The target, a DUF4286 domain-containing protein from Rikenellaceae: MYIYNTSFMVEAPVHDRWLALVRDKYIPFLKKEGFDRITLSRILSPETAGQLTYSLQVRVAEIPDYQRLDGELFAEYETIASGLFDGQVLHFATLMKVIEE

The starting binder, a 125-residue nanobody: DVQLVESGGGLVQPGGSLRLSCAASGFTFSTRVMGWFRQAPGKEREFIGAINRRGDMAYYAISERGRFTISRDNSKNTLYLQMNSLRPEDTAVYYCAALAKNPPSGGSPRSYAYWGQGTLVTVSS

Predicted structure:
Amino acid sequence: MYIYNTSFMVEAPVHDRWLALVRDKYIPFLKKEGFDRITLSRILSPETAGQLTYSLQVRVAEIPDYQRLDGELFAEYETIASGLFDGQVLHFATLMKVIEE
Amino acid sequence: DVQLVESGGGLVQPGGSLRLSCAASGFTFSTRVMGWFRQAPGKEREFIGAINRRGDMAYYAISERGRFTISRDNSKNTLYLQMNSLRPEDTAVYYCAALAKNPPSGGSPRSYAYWGQGTLVTVSS
């Protein structure tokens, strides 16, 4: 069992538009593609105090599912977001193995 | 002509602090997201964190646990890494890197277009 985590660091001027894009377009697209265990959270750690940083986590059973998410499916996010944020939204992907839940 | 040159590495005792610098030239520093990586002997290169173009927002890898702070001074074309409460497991070569314009992922080494040669940090009693 794995978690595909994408962290987004979002500048304030584009925050509302970015959040709407993720909630109204990207997450529904992922669900249509068969990924229904999705969590979107705002990160509140002290290291990011005053920042708008989000975690989008998708639980997957197998490595090929991760490879689809990190490849062709993330490319759809990039297409949807193309030209909209001009470097004001940065993303950082991490694959996590679930050890205990 | 692009150069990234790290400095400030050295030998430090556990619990100590170091400030690394990365001097940039040959590109417009203020237009690039900058990142720090490290590589311990026999291990894969590890993402530490990154800082946005203006220097007012930073992202840190979870394993960092708040001991490290990334900053930049665009007037001096310099990136910094402040490391506190150093431990022997922090022993590594530390690299600065400049993010590509349209990266697939900001935490992946593949996403960075320019790299420094590294500076060695040894944490030992």
């Amino acid at each position: 069992m794995y978690i595909y985590n994408t962290s987004f660091m979002v500048e304030a001027p584009v925050h509302d538009r970015w959040l709407a894009l993720v909630r109204d377009k990207y997450i529904p697209f992922l669900k249509k593609e068969g990924f229904d265990r999705i969590t979107l959270s705002r990160i509140l750690s002290p290291e990011t105090a005053g920042q708008l940083t989000y975690s989008l986590q998708v639980r997957v059973a197998e490595i090929p599912d991760y490879q689809r998410l990190d490849g062709e499916l993330f490319a759809e996010y990039e297409t949807i977001a193309s030209g909209l944020f001009d470097g004001q939204v940065l993303h950082f992907a991490t694959l996590m193995k679930v050890i205990e839940e | 002509d692009v150069q990234l040159v790290e400095s400030g590495g050295g030998l430090v005792q556990p619990g100590g602090s170091l400030r690394l610098s990365c001097a940039a030239s040959g590109f417009t520093f203020s237009t690039r997201v900058m990142g720090w990586f490290r590589q311990a002997p026999g291990k894969e290169r590890e993402f530490i964190g990154a800082i946005n173009r203006r220097g007012d927002m930073a992202y840190y890898a979870i394993s960092e646990r708040g001991r490290f702070t990334i900053s930049r001074d665009n007037s001096k074309n310099t990136l910094y890494l402040q490391m506190n409460s150093l431990r022997p497991e922090d022993t590594a070569v530390y690299y600065c890197a400049a993010l590509a314009k349209n990266p697939p992922s900001g935490g992946s080494p593949r996403s960075y277009a320019y790299w420094g040669q590294g500076t060695l940090v040894t944490v030992s009693s």

The site lay mostly on the target's strands and adjoining loops. From the binder's CDR2, Asn52 and Arg54 engaged target Glu11, while Met57 rested on a neighbouring patch. Binder Phe47, Ala50 and Tyr59 gathered around target Phe92, and binder Val33 leaned on target Leu90. CDR3 met the strand at target His91 and Ala93 through hydrogen bonds.

Residues are numbered sequentially along each chain, without an antibody numbering scheme. All structures and changes in binding described here were computed, not measured.

The starting design served as the first reference, the best design so far against which a mutant was judged. G106L replaced a CDR3 glycine whose backbone hydrogen-bonded to the backbone of target His91. Predicted affinity fell sharply, and the reference stood. The mutant could not be placed reliably on the target, perhaps because such a close approach between backbones leaves no room for leucine.

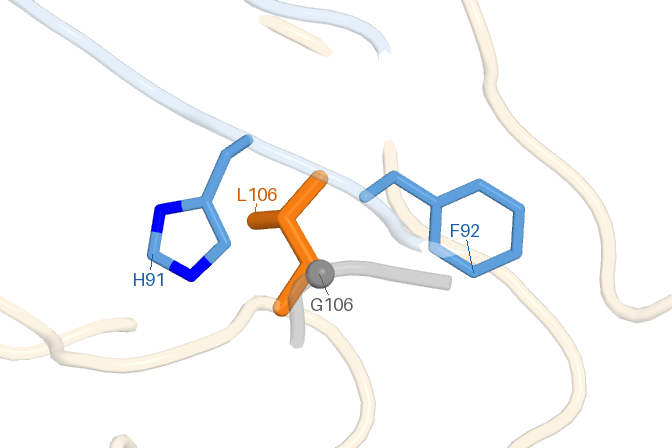
G106L beside target His91 and Phe92, with the old residue in gray, the new one in orange and target residues in blue. The close-ups each come from a single predicted structure, whose polar contacts are dashed; a bond that most other predictions lack is treated as absent in the text.

M57R put arginine in place of the CDR2 methionine that lay against target Met9, Val10, Glu11 and Gln51. This mutant was expected to be a much weaker binder and was set aside. No convincing complex emerged. Although target Glu11 offered an opposite charge, the partly nonpolar patch may suit an uncharged chain better.

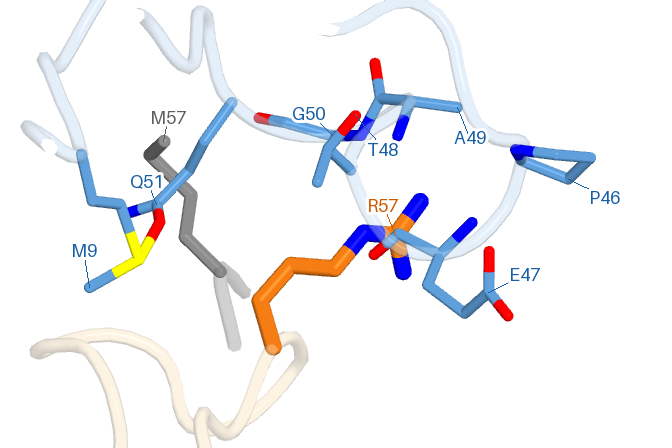
M57R with target residues including Met9, Glu47 and Gln51.

In CDR3, P104T changed a proline that hydrogen-bonded through its backbone to target His91. The modelled interface improved, and this mutant became the reference. Thr104 kept that bond and added both a backbone-to-backbone bond and a side-chain bond to the same histidine, while binder Ser105 settled against it too. Threonine has a backbone NH and a hydroxyl, both absent from proline, which probably explains the gain.

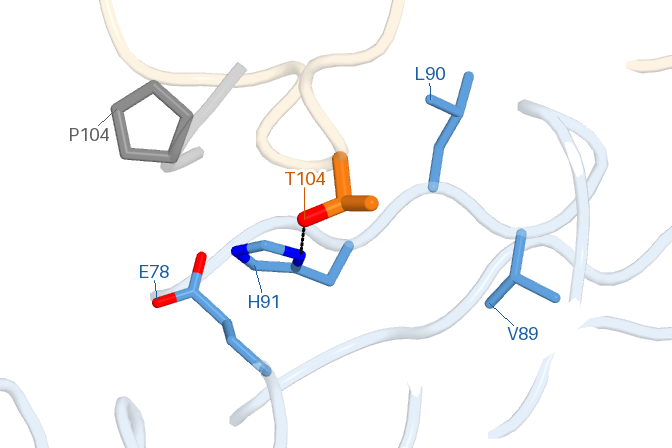
P104T near target Glu78, Val89, Leu90 and His91, with the old binder laid onto the new pose.

T104V exchanged that threonine, with its hydrogen bonds to target His91, for a residue of nearly the same shape. The mutation was predicted to be very harmful, so Thr104 stayed. The mutant's position on the target was uncertain. Valine has a methyl where threonine has its hydroxyl, suggesting that the polar group mattered and a backbone NH alone was not enough.

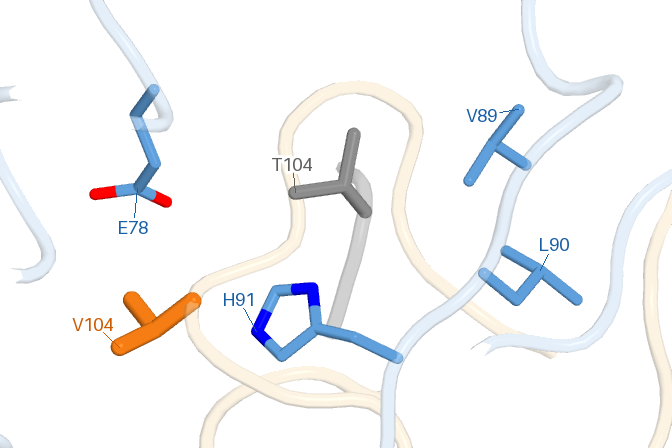
T104V laid onto the earlier design's pose, near target Glu78, Val89, Leu90 and His91.

R53Y altered a CDR2 arginine that, in the reference, only grazed target Glu11, Asp86, Gly87 and Gln88. It was predicted to diminish binding and was not kept. The binder shifted, leaving Tyr53 in faint contact with target Gln51. Binder Tyr59 gained contact with target Met9, but binder Val33 parted from target Leu90, and binder Met57 from target Met9 and Val10. Arginine's charge may have helped orient the loop near the acidic residues, even without close contact.

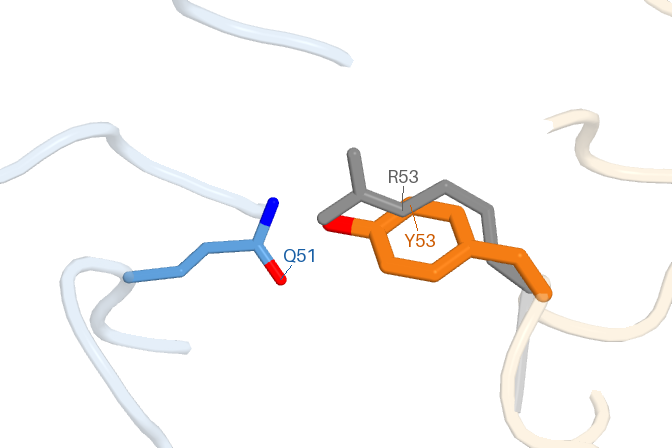
R53Y and target Gln51, with the old binder laid onto the new pose.

M57K substituted lysine for the methionine resting on target Met9, Val10, Glu11 and Gln51. The modelled interface deteriorated badly, and methionine was retained. There was no dependable structure to inspect. Lysine is unbranched and flexible like methionine, so the cost of partly burying its charge is a plausible cause.

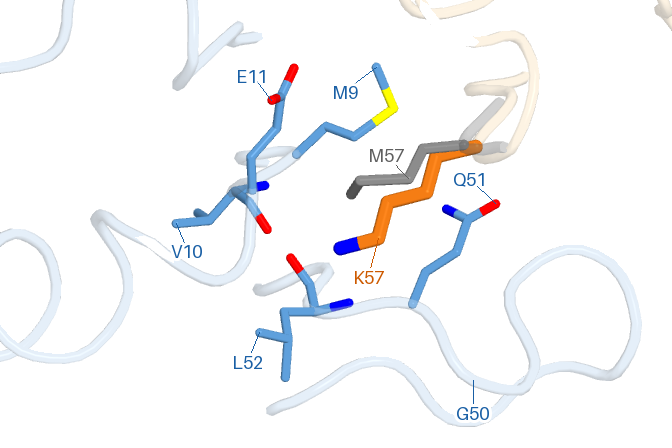
M57K laid onto the earlier design's pose, with target residues including Met9, Val10, Glu11 and Gln51.

S105G removed the side chain of the CDR3 serine that sat against target His91. Predicted affinity dropped steeply, leaving the reference unchanged. No clear binding arrangement was found. Glycine may have both given up contact and made this stretch of the loop too flexible.

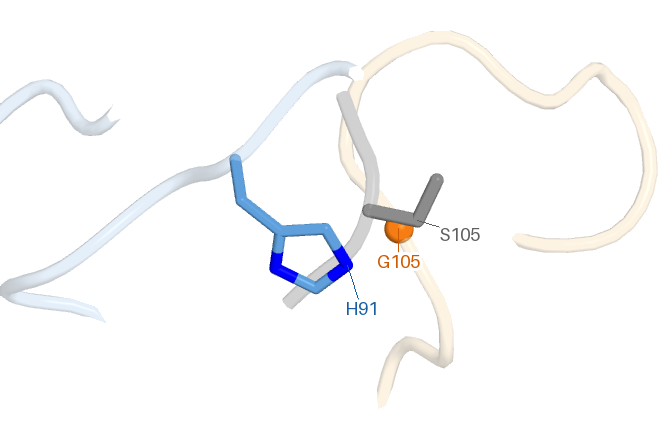
S105G next to target His91.

S105Y gave the same serine, beside target His91, an aromatic replacement. The result was expected to be a far weaker binder and was dropped. Tyr105 touched target His91 and Phe92, and binder Met57 reached target Leu52, but binder Tyr59 lost its hydrogen bond to target Ser7. The large ring may have nudged the interface out of register, though these contacts do not fully explain so large a loss.

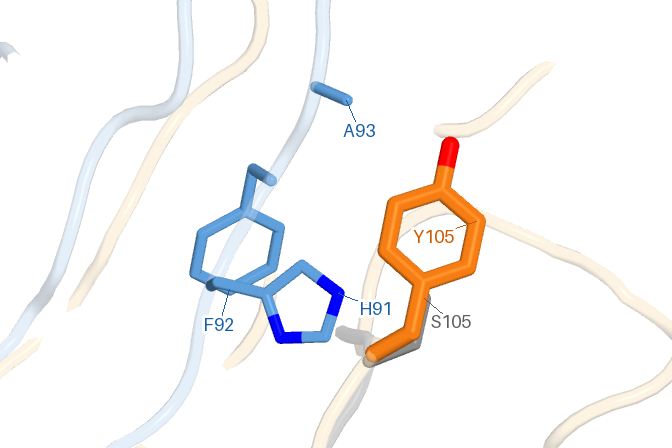
S105Y with target His91, Phe92 and Ala93.

M57L offered a different nonpolar side chain to methionine's partners, target Met9, Val10, Glu11 and Gln51. It was predicted to diminish binding greatly, and Met57 remained. The complex could not be modelled with confidence. Since leucine is uncharged, charge cannot be the whole story here: methionine's reach and unbranched shape probably count too.

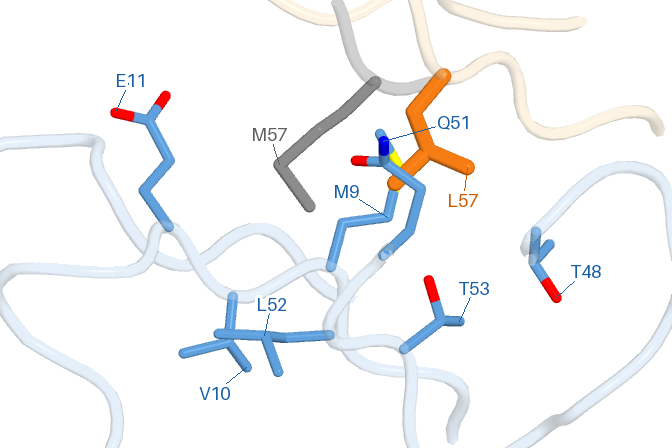
M57L among target residues including Met9, Val10, Glu11 and Gln51.

A50F enlarged the CDR2 alanine that touched target Phe92. The modelled interface deteriorated severely, so alanine was kept. The mutant found no well-defined placement. Aromatic rings often pair well, but binder Phe47 and Tyr59 already flanked this one, and there was probably no space for another.

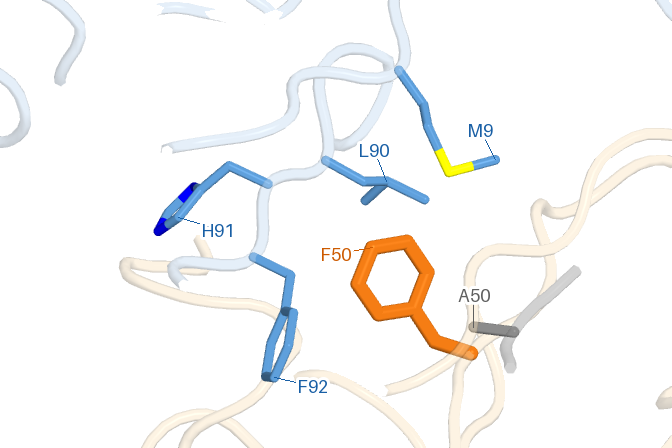
A50F with target Met9, Leu90, His91 and Phe92.

G107N added a side chain to a CDR3 glycine that just brushed target His91 and Phe92. Predicted affinity rose, making P104T + G107N the reference. Asn107 lay against target Phe92 and hydrogen-bonded to the backbone of target Ala93. Its short amide side chain seems to have filled spare room while supplying a polar partner for the strand.

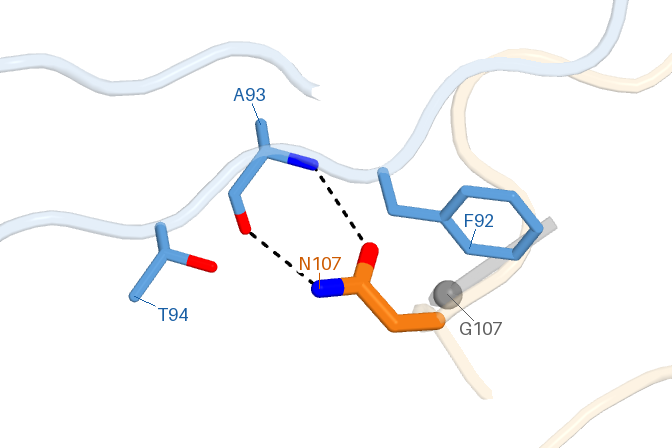
G107N beside target Phe92, Ala93 and Thr94.

A50L placed leucine where the binder's alanine met target Phe92. This was predicted to be highly harmful and was not carried forward. No trustworthy complex resulted. Together with the phenylalanine mutant, it suggests that the limit at this position is size, whether the side chain is aromatic or aliphatic.

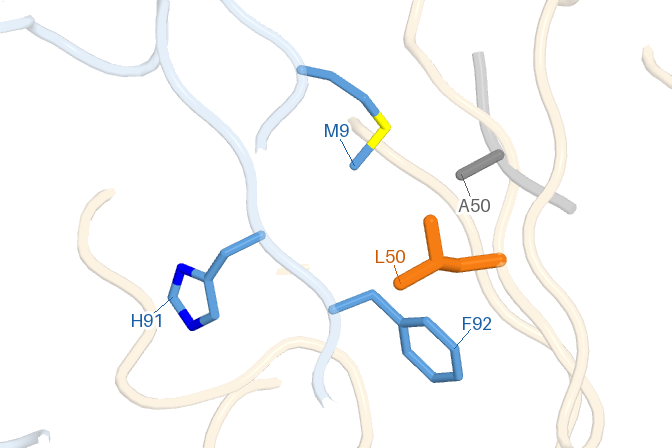
A50L with target Met9, His91 and Phe92.

M57D swapped the methionine spanning target Met9, Val10, Glu11 and Gln51 for a short acidic residue. Predicted affinity plunged, and the reference held. The binding geometry was unresolved. Aspartate lacks methionine's reach and nonpolar surface, and it may also have been repelled by target Glu11.

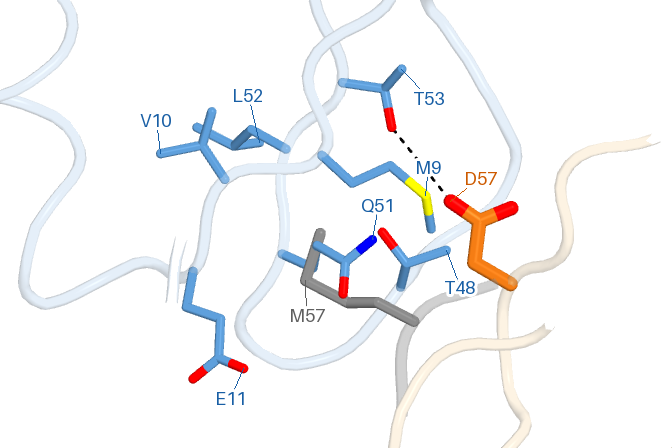
M57D among target residues including Met9, Val10, Glu11 and Gln51.

S105H replaced a serine that, in the current reference, hydrogen-bonded to the backbone of target Ala93. The mutation was predicted to boost binding greatly, and it joined P104T + G107N in the reference. His105 hydrogen-bonded to target Asp70 and His91 and nestled against target Phe74, His91 and Ala93, linking the strand to the neighbouring helix. A compact ring with polar nitrogens appears to suit this partly aromatic, partly polar spot in a way the larger tyrosine did not.

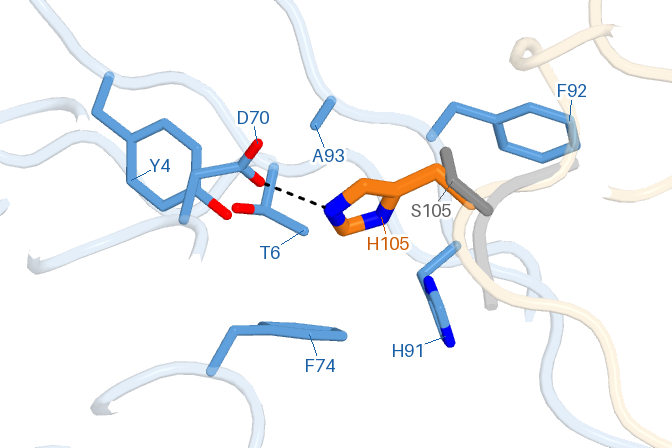
S105H with target residues including Asp70, Phe74, His91 and Ala93.

H105G stripped away the ring that contacted target Asp70, Phe74, His91 and Ala93. The mutant was expected to be a much weaker binder, so histidine stayed. As with the earlier glycine at this position, no reliable placement emerged, consistent with the loop needing a side chain here to anchor it.

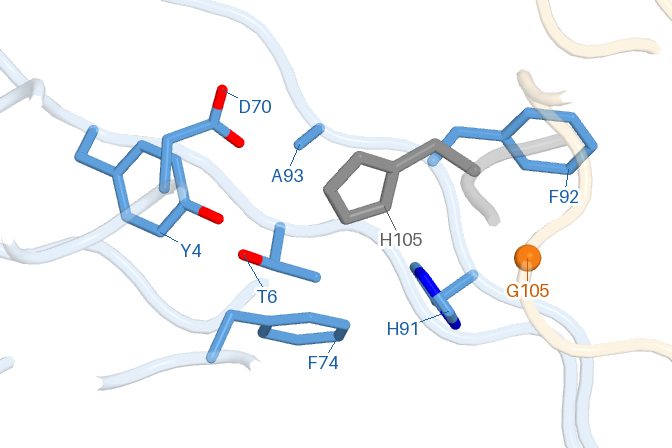
H105G with target residues including Asp70, Phe74, His91 and Ala93.

H105R put a long, positively charged chain in place of the histidine bonded to target Asp70 and His91. Predicted affinity fell a long way, and His105 was retained. Yet Arg105 formed a salt bridge with target Asp70, hydrogen-bonded to target Tyr4 and His91, and still touched target Phe74, His91 and Ala93. These contacts do not explain the loss. Confining a long, flexible side chain may carry a cost that they conceal.

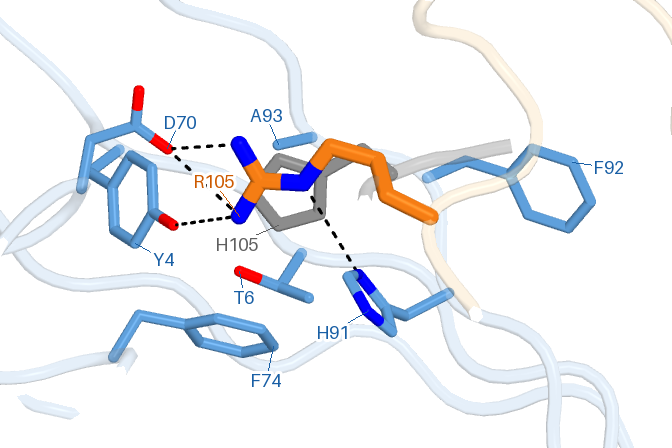
H105R with target residues including Tyr4, Asp70, Phe74 and His91.

The best design overall was P104T + G107N + S105H, which had a confidently modelled interface and was expected to be a far stronger binder than the start: DVQLVESGGGLVQPGGSLRLSCAASGFTFSTRVMGWFRQAPGKEREFIGAINRRGDMAYYAISERGRFTISRDNSKNTLYLQMNSLRPEDTAVYYCAALAKNPTHGNSPRSYAYWGQGTLVTVSS

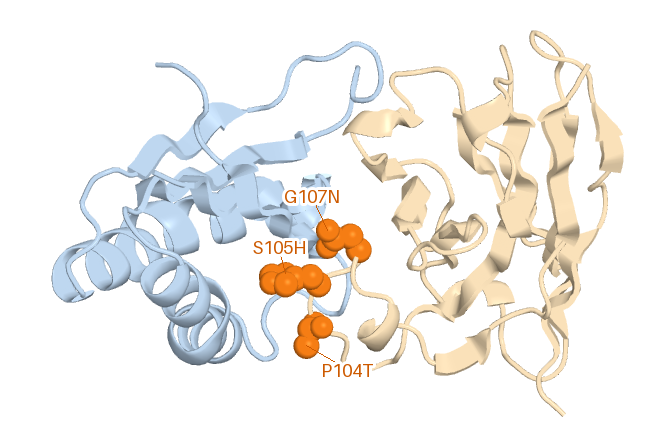
The whole final complex, with the target in pale blue, the binder in pale orange and the side chains from P104T + G107N + S105H as orange spheres.

For this target, the predictions favor a CDR3 that follows the strand from target His91 to Ala93 with compact, hydrogen-bonding residues. On the binder, that means threonine at 104 to offer a hydroxyl, histidine at 105 to reach target Asp70 and Phe74, glycine at 106 to let the backbones meet, and asparagine at 107 to engage target Phe92 and Ala93. They disfavor valine at 104, glycine or the larger tyrosine and arginine at 105, and leucine's bulk at 106.

In the binder's CDR2, the predictions favor a small Ala50, working with binder Phe47 and Tyr59 around target Phe92, and arginine over tyrosine at 53, near the target's acidic loops. Binder position 57 appears to need methionine's long, flexible, uncharged chain over target Met9 and Val10. The changes to avoid here are large side chains at 50 and charged ones at 57, where even the seemingly conservative leucine was predicted to be very harmful.